Researcher: Two chains to work from. The target, a MarR family winged helix-turn-helix transcriptional regulator from Comamonadaceae: MAPIDITLILEQAQRRLSRELDRVLSEVGAPAEQWRVLDKLSDESGRPIGELAQQLSMNPPTMTKLIDRMVAAGLVQRIVDDEDSRRVLVFITDAGLVLFGKLSQKATEFHEGLAESLNAREALQLSKLLGHLTNRLN
The starting binder, a 65-residue minibinder: DKRKLQRIAYRKYKKIRRKILKEGKKKLKKLKNPEARKAQKKKTKKQIREARRAFLAELEKIRQL

Folding the sequences together gives this model.
């Protein structure tokens, strides 16, 4: 019996899920990458652009361009960091919070639909198995 | 100096935010009813949002100096 190519299976699953999530969220008003930025800012504490880039696995120039677009859309605002005058902090606006709520509700509906396709027990088991896999690969 | 004023406004917001979270967490510890806990979390989030609104409004005033 040939071994299961779990790397390929996961790559295919991730690409299809990411594409579908992005399609669904774009219908509400923003692509998934903007949703993920708003999520990181949703506690309203403000965060440096470099931290956002690291947490979302994006290079800093790409993150800066994304933040520029979100500022222009009124979703976030930036200031110079008090403790390091060369760092830029990003804060969510009221418009950003409203959009984040709409996007998060849609994302929840999307993931609940996935759980129904797998039933609740299968979805929980999948989550546990993926967690175990990532822990062993450290 | 606009950057100095922005730093002062941000430090003030951080202090206010920390106080709101600390007080909200203290109240949440005393609540066991799930609906009461949900209501307290919502109240704390509303307080943070109001403080952030005031902070961002102050930043806009500073930018216009």
């Amino acid at each position: 019996m040939a071994p299961i190519d779990i790397t390929l299976i996961l790559e295919q699953a991730q690409r299809r899920l990411s594409r579908e999530l992005d399609r669904v969220l774009s219908e509400v008003g923003a692509p998934a990458e903007q949703w993920r930025v708003l999520d990181k800012l949703s506690d309203e504490s403000g965060r440096p652009i470099g931290e956002l880039a690291q947490q979302l696995s994006m290079n800093p120039p790409t993150m800066t361009k994304l933040i520029d677009r979100m500022v222009a859309a009124g979703l976030v605002q930036r200031i110079v960091d008090d403790e390091d005058s060369r760092r830029v902090l990003v804060f969510i606006t009221d418009a950003g919070l409203v959009l984040f709520g709409k996007l998060s509700q849609k994302a929840t509906e999307f993931h609940e639909g996935l759980a129904e396709s797998l039933n609740a027990r299968e979805a929980l088991q999948l989550s546990k198995l993926l967690g175990h896999l990532t822990n062993r690969l450290n | 100096d606009k950057r100095k004023l922005q730093r002062i406004a941000y430090r003030k917001y951080k202090k206010i935010r920390r106080k709101i979270l600390k007080e909200g967490k203290k109240k949440l510890k005393k609540l066991k009813n799930p609906e009461a806990r949900k209501a307290q979390k919502k109240k704390t989030k509303k307080q943070i949002r109001e403080a952030r609104r005031a902070f961002l409004a102050e930043l806009e005033k500073i930018r216009q100096l």
Which part of the target does the binder sit on?

Modeller: A mixed surface. Strands supply greasy side chains, Ile79, Val80, Leu89, Phe91 and Ile92, with polar Gln77 among them. Around them lie acidic residues: Asp43, Glu44, Asp81 and Asp82 in loops, and Asp94 in a helix near Leu97. The binder lays two helices across this. In helix 1, Arg7 and Arg11 pair with Asp82, Tyr10 and Tyr13 pack on Phe91, and Arg17 pairs with Asp43. In helix 2, Arg52 and Arg53 pair with Asp94, while Phe55, Leu56 and Leu59 cover strand residues and Thr93. Everything said here about binding, structures and outcomes alike, is computed, not measured.

Researcher: Start with Ala36Lys, near the beginning of the binder's helix 2. What does it do?

Modeller: Predicted binding is unchanged, so the starting design remains the parent. Neither the old alanine nor the new lysine holds a steady contact with the target. An added positive charge might be drawn to an acidic surface, but here it seems to sit too far away to matter.

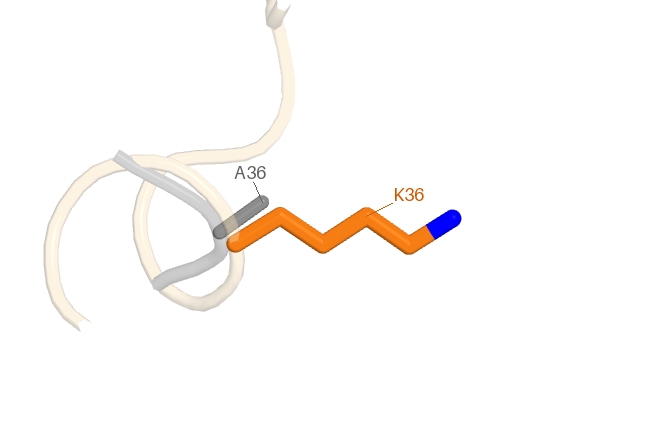
Ala36Lys, with the old side chain gray and the new one orange; no target residue, which would be blue, is close enough to be drawn. Here and below, any dashes link polar atoms that lie close in one sampled model; only those that persist from model to model count as bonds in the text.

Researcher: Lys45Arg, also in helix 2, keeps the positive charge. How does it fare?

Modeller: This variant ranks worse, and the parent stays. Position 45 has no steady target contact before or after the replacement, so the contacts do not explain the drop.

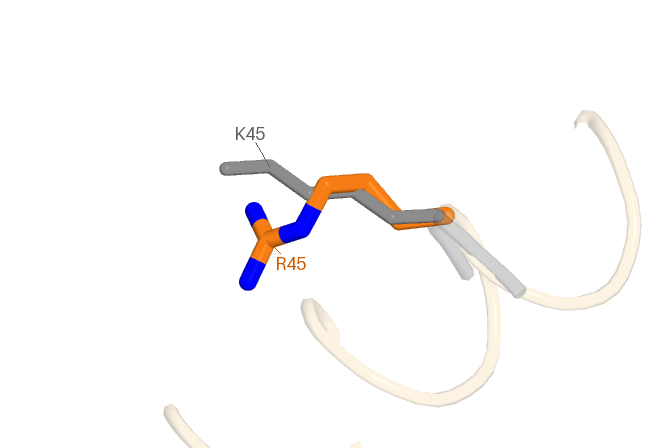
Lys45Arg in the binder; no target residue is close enough to be drawn.

Researcher: Now two replacements together: Lys14Tyr in helix 1 and Arg49Tyr in helix 2.

Modeller: Predicted binding is strongly reduced, and the parent is kept. Lys14 only grazes the target's Glu83, whereas Arg49 packs on Glu44 and Leu97. With both changed, the model no longer settles on a reliable placement. Each replacement removes a positive charge near an acidic residue, which may be part of the cause, but the pair cannot be separated.

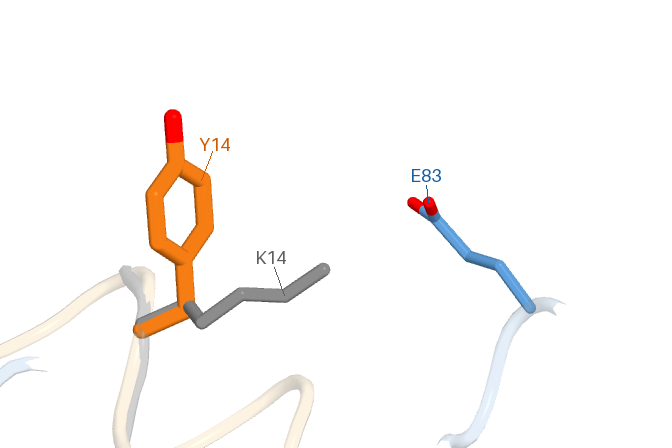
Lys14Tyr laid onto the parent's pose, with the target's Glu83.

Researcher: What about Arg17Tyr at the far end of helix 1, combined with Ile48Val in helix 2?

Modeller: Predicted binding is improved, and this variant becomes the parent. Tyr17 gives up arginine's salt bridge with the target's Asp43, yet its side chain still hydrogen-bonds to that residue's backbone and it still packs on Ser45. Val48 packs on Glu44 just as isoleucine did. The listed contacts show a loss and no gain, so they do not account for the improvement, nor say which replacement brings it.

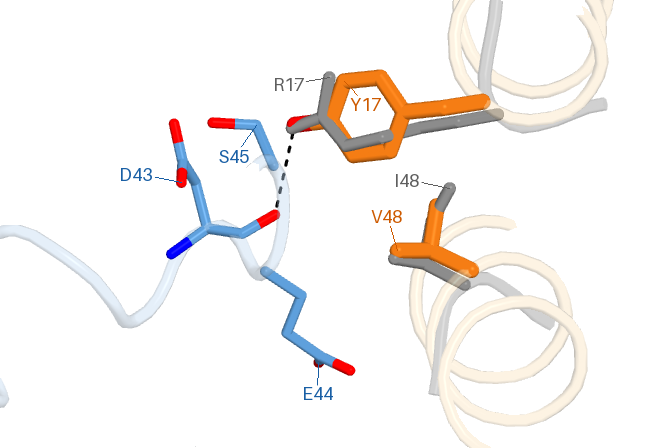
Arg17Tyr and Ile48Val beside the target's Asp43, Glu44 and Ser45.

Researcher: Back to positions 14 and 49, this time with Lys14Glu and Arg49Leu.

Modeller: The variant ranks far worse; the parent does not change. Lys14 has no steady contact in this parent, but Arg49 packs on the target's Glu44 and Leu97 and forms a salt bridge with Glu44. Leucine could still offer a greasy surface to Leu97, but it cannot answer Glu44's charge. That may matter, though Lys14Glu also adds a negative charge to the binder, and no dependable pose remains to compare.

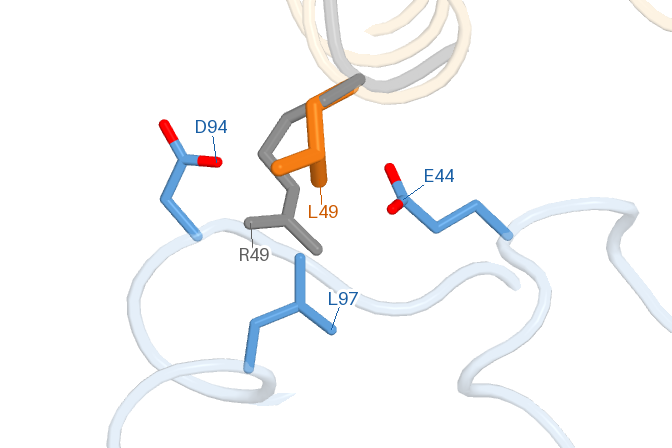
Arg49Leu laid onto the parent's pose, with the target's Glu44, Asp94 and Leu97.

Researcher: Arg7Trp, in the first half of helix 1, swaps a charge for a large aromatic ring. What happens?

Modeller: Predicted binding is improved, and the variant is carried forward as the parent. Arg7 packs on the target's Asp82 alone. Trp7 packs on Ile79, Val80, Asp81, Asp82 and Leu89, and the binder's Lys4 now packs on Asp82 as well. The likely reason is size and greasiness: tryptophan can cover several hydrophobic strand residues that arginine leaves exposed.

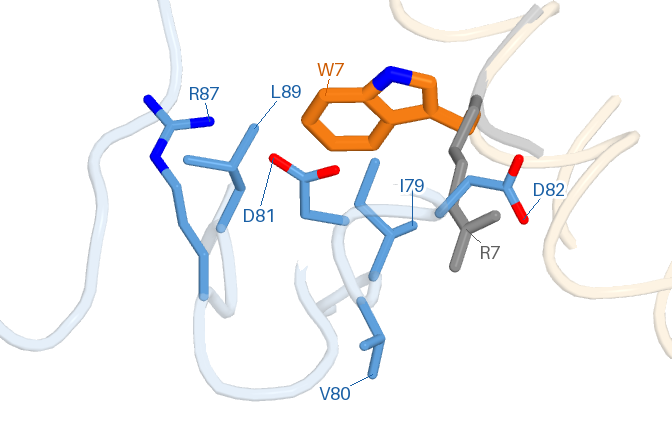
Arg7Trp near the target's Ile79, Val80, Asp81, Asp82, Arg87 and Leu89.

Researcher: Next, Tyr17Asp in helix 1 with Arg53Phe in helix 2.

Modeller: A large reduction in predicted binding, so the parent holds. Tyr17 hydrogen-bonds to the backbone of the target's Asp43, and Arg53 packs on and pairs with Asp94. The variant brings a negative charge close to Asp43 and removes the positive one facing Asp94. Both changes look unfavorable on charge, but the model finds no trustworthy arrangement and cannot divide the blame.

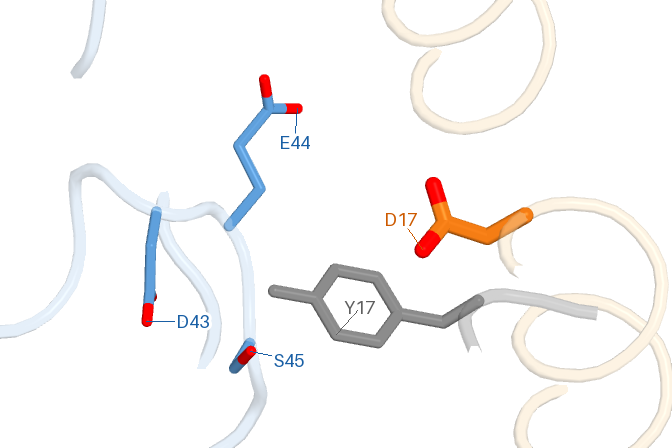
Tyr17Asp beside the target's Asp43, Glu44 and Ser45.

Researcher: Tyr10Phe in helix 1 removes just a hydroxyl. It comes with Val48Arg in helix 2.

Modeller: This one ranks far worse, and the parent is retained. Tyr10 packs on the target's Ile79, Leu89 and Phe91; Val48 packs on Glu44. Phenylalanine keeps the aromatic ring, and arginine should suit Glu44 by charge, so simple chemistry does not predict so large a loss. The binding pose becomes uncertain, and the contacts cannot say which replacement is responsible.

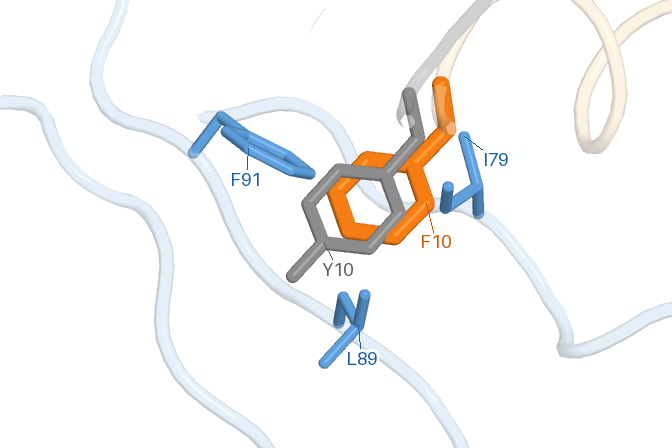
Tyr10Phe near the target's Ile79, Leu89 and Phe91.

Researcher: Try Arg3Phe at the start of helix 1 and Leu59Tyr towards the end of helix 2.

Modeller: Predicted binding is reduced, and the parent stays in place. Tyr59 keeps leucine's packing on the target's Ile79 and adds a hydrogen bond to the backbone of Val80. Other new contacts appear too: Lys14 with the backbone of Ser45, and Arg52 and Leu56 with Phe91. Against that, Phe3 loses Arg3's packing on Val80, Lys4 leaves Asp82, and Trp7 no longer packs on Ile79 or Val80. The weakened tryptophan contact probably costs more than the additions return, though either replacement could have caused it.

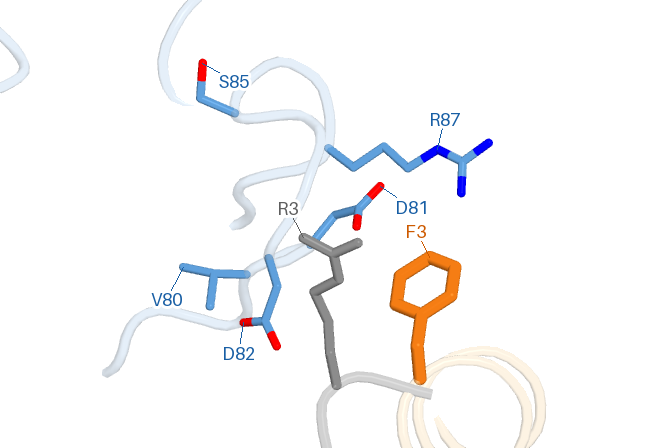
Arg3Phe near the target's Val80, Asp81, Asp82, Ser85 and Arg87.

Researcher: Suppose position 7 goes back, as Trp7Arg, together with Glu35Ile in helix 2.

Modeller: The variant ranks worse, so tryptophan stays in the parent. Arg7 keeps only the packing on the target's Asp82 and gives up Ile79, Val80, Asp81 and Leu89. Lys4 also leaves Asp82, and Arg63 drops its hydrogen bonds to Gln77 and to the backbone of Arg78. Position 35 touches nothing steadily in either form. The lost hydrophobic cover is the likelier cause, in line with the earlier gain from Arg7Trp, but Glu35Ile is not tested alone.

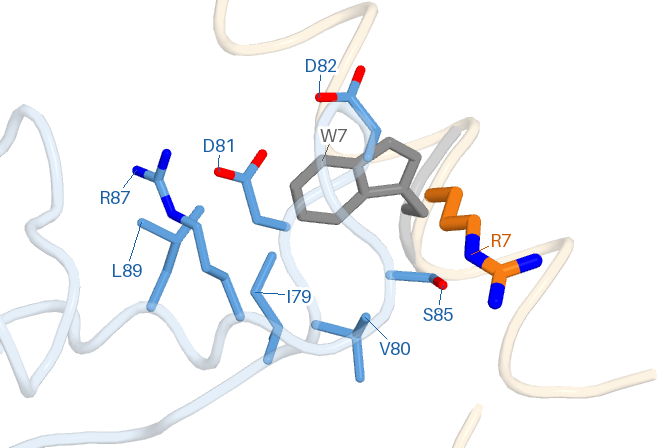
Trp7Arg near the target's Ile79, Val80, Asp81, Asp82, Ser85, Arg87 and Leu89.

Researcher: Arg53Tyr and Arg63His, both in helix 2?

Modeller: Predicted binding falls sharply, and the parent is unchanged. Arg53 packs on and pairs with the target's Asp94, while Arg63 hydrogen-bonds to Gln77 and to the backbone of Arg78. Tyrosine cannot supply the positive charge that Asp94 meets in the parent, which may contribute. No confident placement survives, so the share due to Arg63His is unknown.

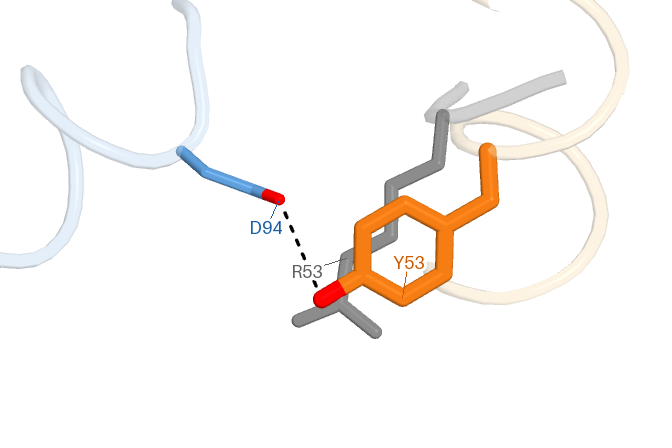
Arg53Tyr beside the target's Asp94.

Researcher: And Arg3Tyr in helix 1 with Arg53Glu in helix 2?

Modeller: Far worse in rank; the parent is kept. Arg3 packs on the target's Val80, and Arg53 again faces Asp94. Glutamate there would set negative against negative, a plausible source of repulsion. Arg3Tyr changes at the same time, however, and the model gives no firm pose from which to judge either one.

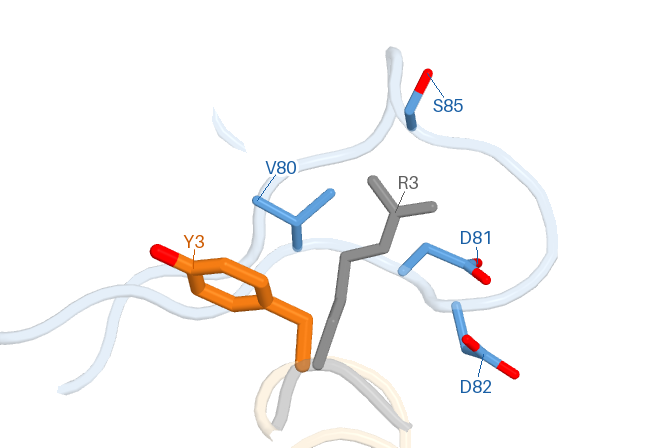
Arg3Tyr laid onto the parent's pose, with the target's Val80, Asp81, Asp82 and Ser85.

Researcher: A single replacement now: Val48Pro, within helix 2.

Modeller: Predicted binding is strongly reduced, and valine remains in the parent. Val48 makes one modest contact, packing on the target's Glu44, so losing that alone seems too small an explanation. Proline fits poorly inside a helix, and a disturbed helix 2 could displace its many other contacts. That is an inference, since the variant's pose is not reliable.

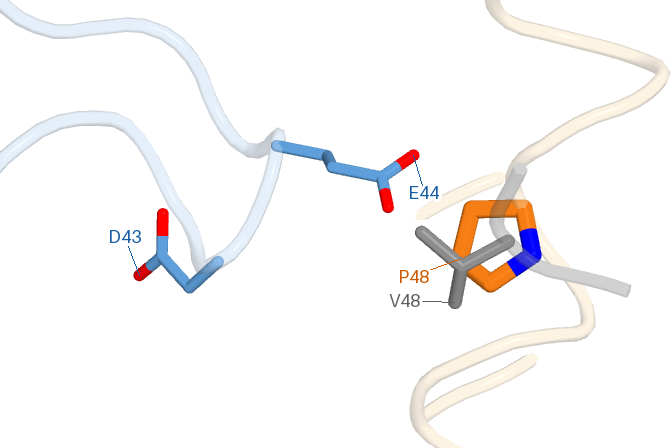
Val48Pro near the target's Asp43 and Glu44.

Researcher: Arg52Lys, alone, keeps the charge in helix 2. Is that enough?

Modeller: No: the variant ranks far worse, and the parent keeps its arginine. Arg52 packs on the target's Glu44 and Ile92 and forms salt bridges with both Glu44 and Asp94. Lysine is also positive, but its smaller charged group is probably less able to serve two acidic partners at once. The predicted complex loses its definition, so the new contacts cannot be read.

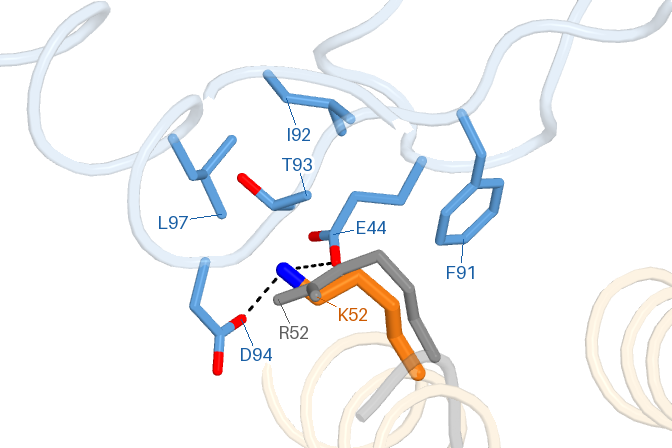
Arg52Lys near the target's Glu44, Phe91, Ile92, Thr93, Asp94 and Leu97.

Researcher: Consider Lys4Arg in helix 1 with Leu56Phe in helix 2.

Modeller: Predicted binding is improved, and this variant becomes the parent. Arg4 still packs on the target's Asp82 and now forms a salt bridge with it. Phe56 extends leucine's packing on Thr93 to Gln77, Phe91 and Ile92. There are small costs: Arg52 stops packing on Ile92, and Arg63 loses its hydrogen bond to the backbone of Arg78. A larger aromatic side chain over the strands and a firmer charge pair both fit the gain, but the two arrive together.

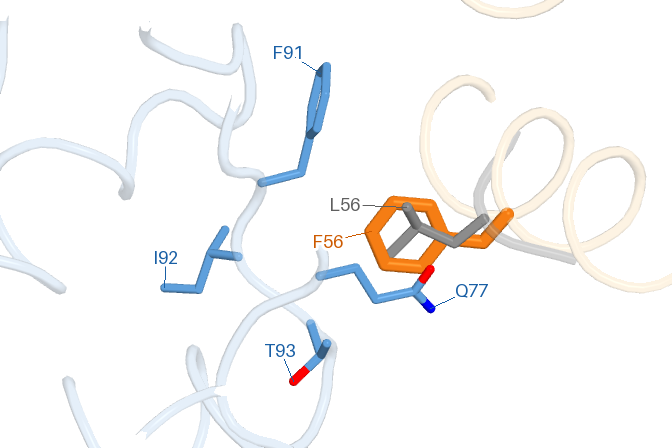
Leu56Phe near the target's Gln77, Phe91, Ile92 and Thr93.

Researcher: Tyr17Ala in helix 1 and Arg49Phe in helix 2?

Modeller: A large drop in predicted binding; the parent stands. Alanine is too small to replace Tyr17's side-chain hydrogen bond to the backbone of the target's Asp43. Phenylalanine cannot replace Arg49's salt bridge with Glu44. Either loss could hurt, and with no settled pose the two cannot be weighed.

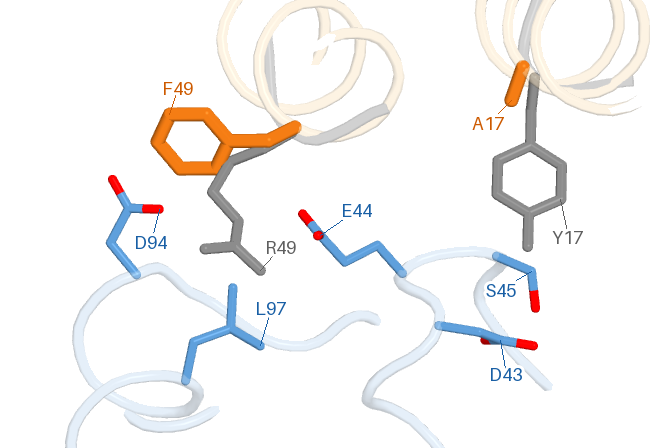
Tyr17Ala and Arg49Phe laid onto the parent's pose, with the target's Asp43, Glu44, Ser45, Asp94 and Leu97.

Researcher: Arg53 has so far changed only in company. What does Arg53Leu do by itself?

Modeller: Predicted binding is reduced, so the parent keeps Arg53. The salt bridge with the target's Asp94 gives way to a faint touch from Leu53. Arg49 also stops packing on Glu44, and Phe56 on Gln77. The simplest reading is that an uncharged side chain leaves Asp94 without its partner.

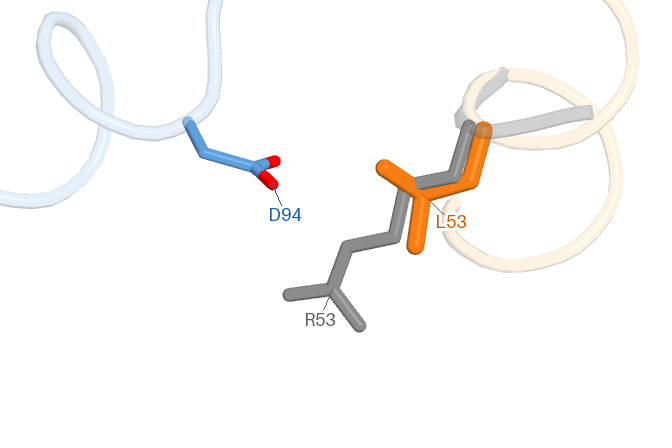
Arg53Leu beside the target's Asp94.

Researcher: Then Arg4Glu in helix 1 with Val48Leu in helix 2.

Modeller: The variant ranks far worse, and the parent remains. Arg4's salt bridge with the target's Asp82 is replaced by two like charges close together. Leu48 only skims Asp43 and Glu44, where Val48 packs on Glu44. Phe55 gains packing on Ile79, but Arg3 loses Val80, and Trp7 loses both Ile79 and Val80. Repulsion at Asp82 is a reasonable suspect, though Val48Leu may share in the loss.

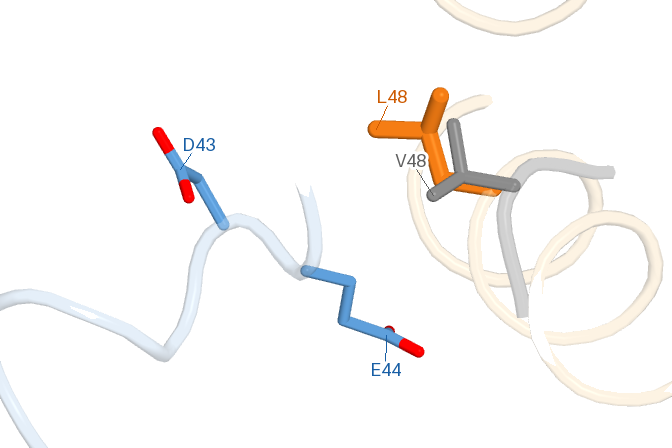
Val48Leu near the target's Asp43 and Glu44.

Researcher: Which design stands at the end, and how does it compare with the start?

Modeller: The best is the variant that brought in Lys4Arg and Leu56Phe, on top of Arg7Trp, Arg17Tyr and Ile48Val. It ranks far better than the starting design, with a confident predicted interface. One possible flaw remains: the binder's Asp1 lies close to the target's Asp82, negative near negative. The final sequence: DKRRLQWIAYRKYKKIYRKILKEGKKKLKKLKNPEARKAQKKKTKKQVREARRAFFAELEKIRQL

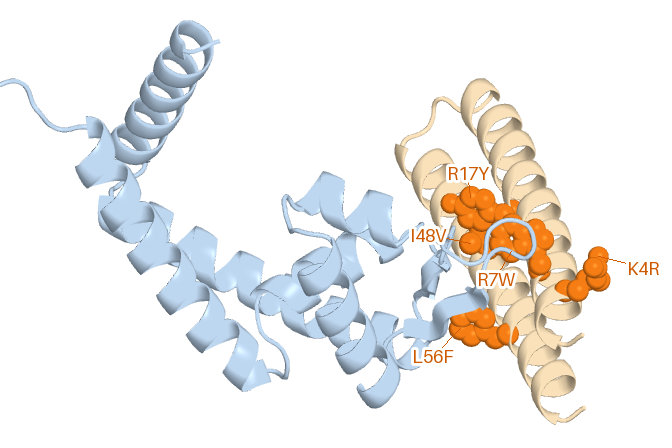
The whole final complex, with the target pale blue, the binder pale orange, and the side chains that differ from the start as orange spheres.

Researcher: So what does this target want from a binder?

Modeller: The predictions favor large, greasy or aromatic side chains over the strands, ringed by positive charges facing the acidic residues. At position 7, tryptophan does better than arginine, reaching Ile79, Val80 and Leu89. Phenylalanine at 56 comes with a gain, though alongside Lys4Arg. Tyr10, Tyr13, Phe55 and Leu59 complete the hydrophobic cover; of these, only 10 and 59 are varied, and never alone.

For charge, the clearest cases are Arg52, where even lysine is a poor substitute, and Arg53, where leucine alone lowers the ranking. Arg49 looks important too, since tyrosine, leucine and phenylalanine there all accompany large losses, but always with a second replacement. Arginine at 4 suits Asp82, while glutamate there appears in a variant that fares far worse.

Tyrosine at 17 seems a good match for the backbone of Asp43 and for Ser45; aspartate and alanine both appear in much weaker variants, again in company. At 48, valine is the safe choice: proline alone is strongly unfavorable, and arginine and leucine occur only in poor pairs.

So the things to avoid are negative charges facing Asp43, Asp82 or Asp94, proline within helix 2, and the loss of arginines that pair with acidic residues. Positions without contacts are not automatically free, either: Ala36Lys changes nothing, yet Lys45Arg lowers the ranking for no visible reason.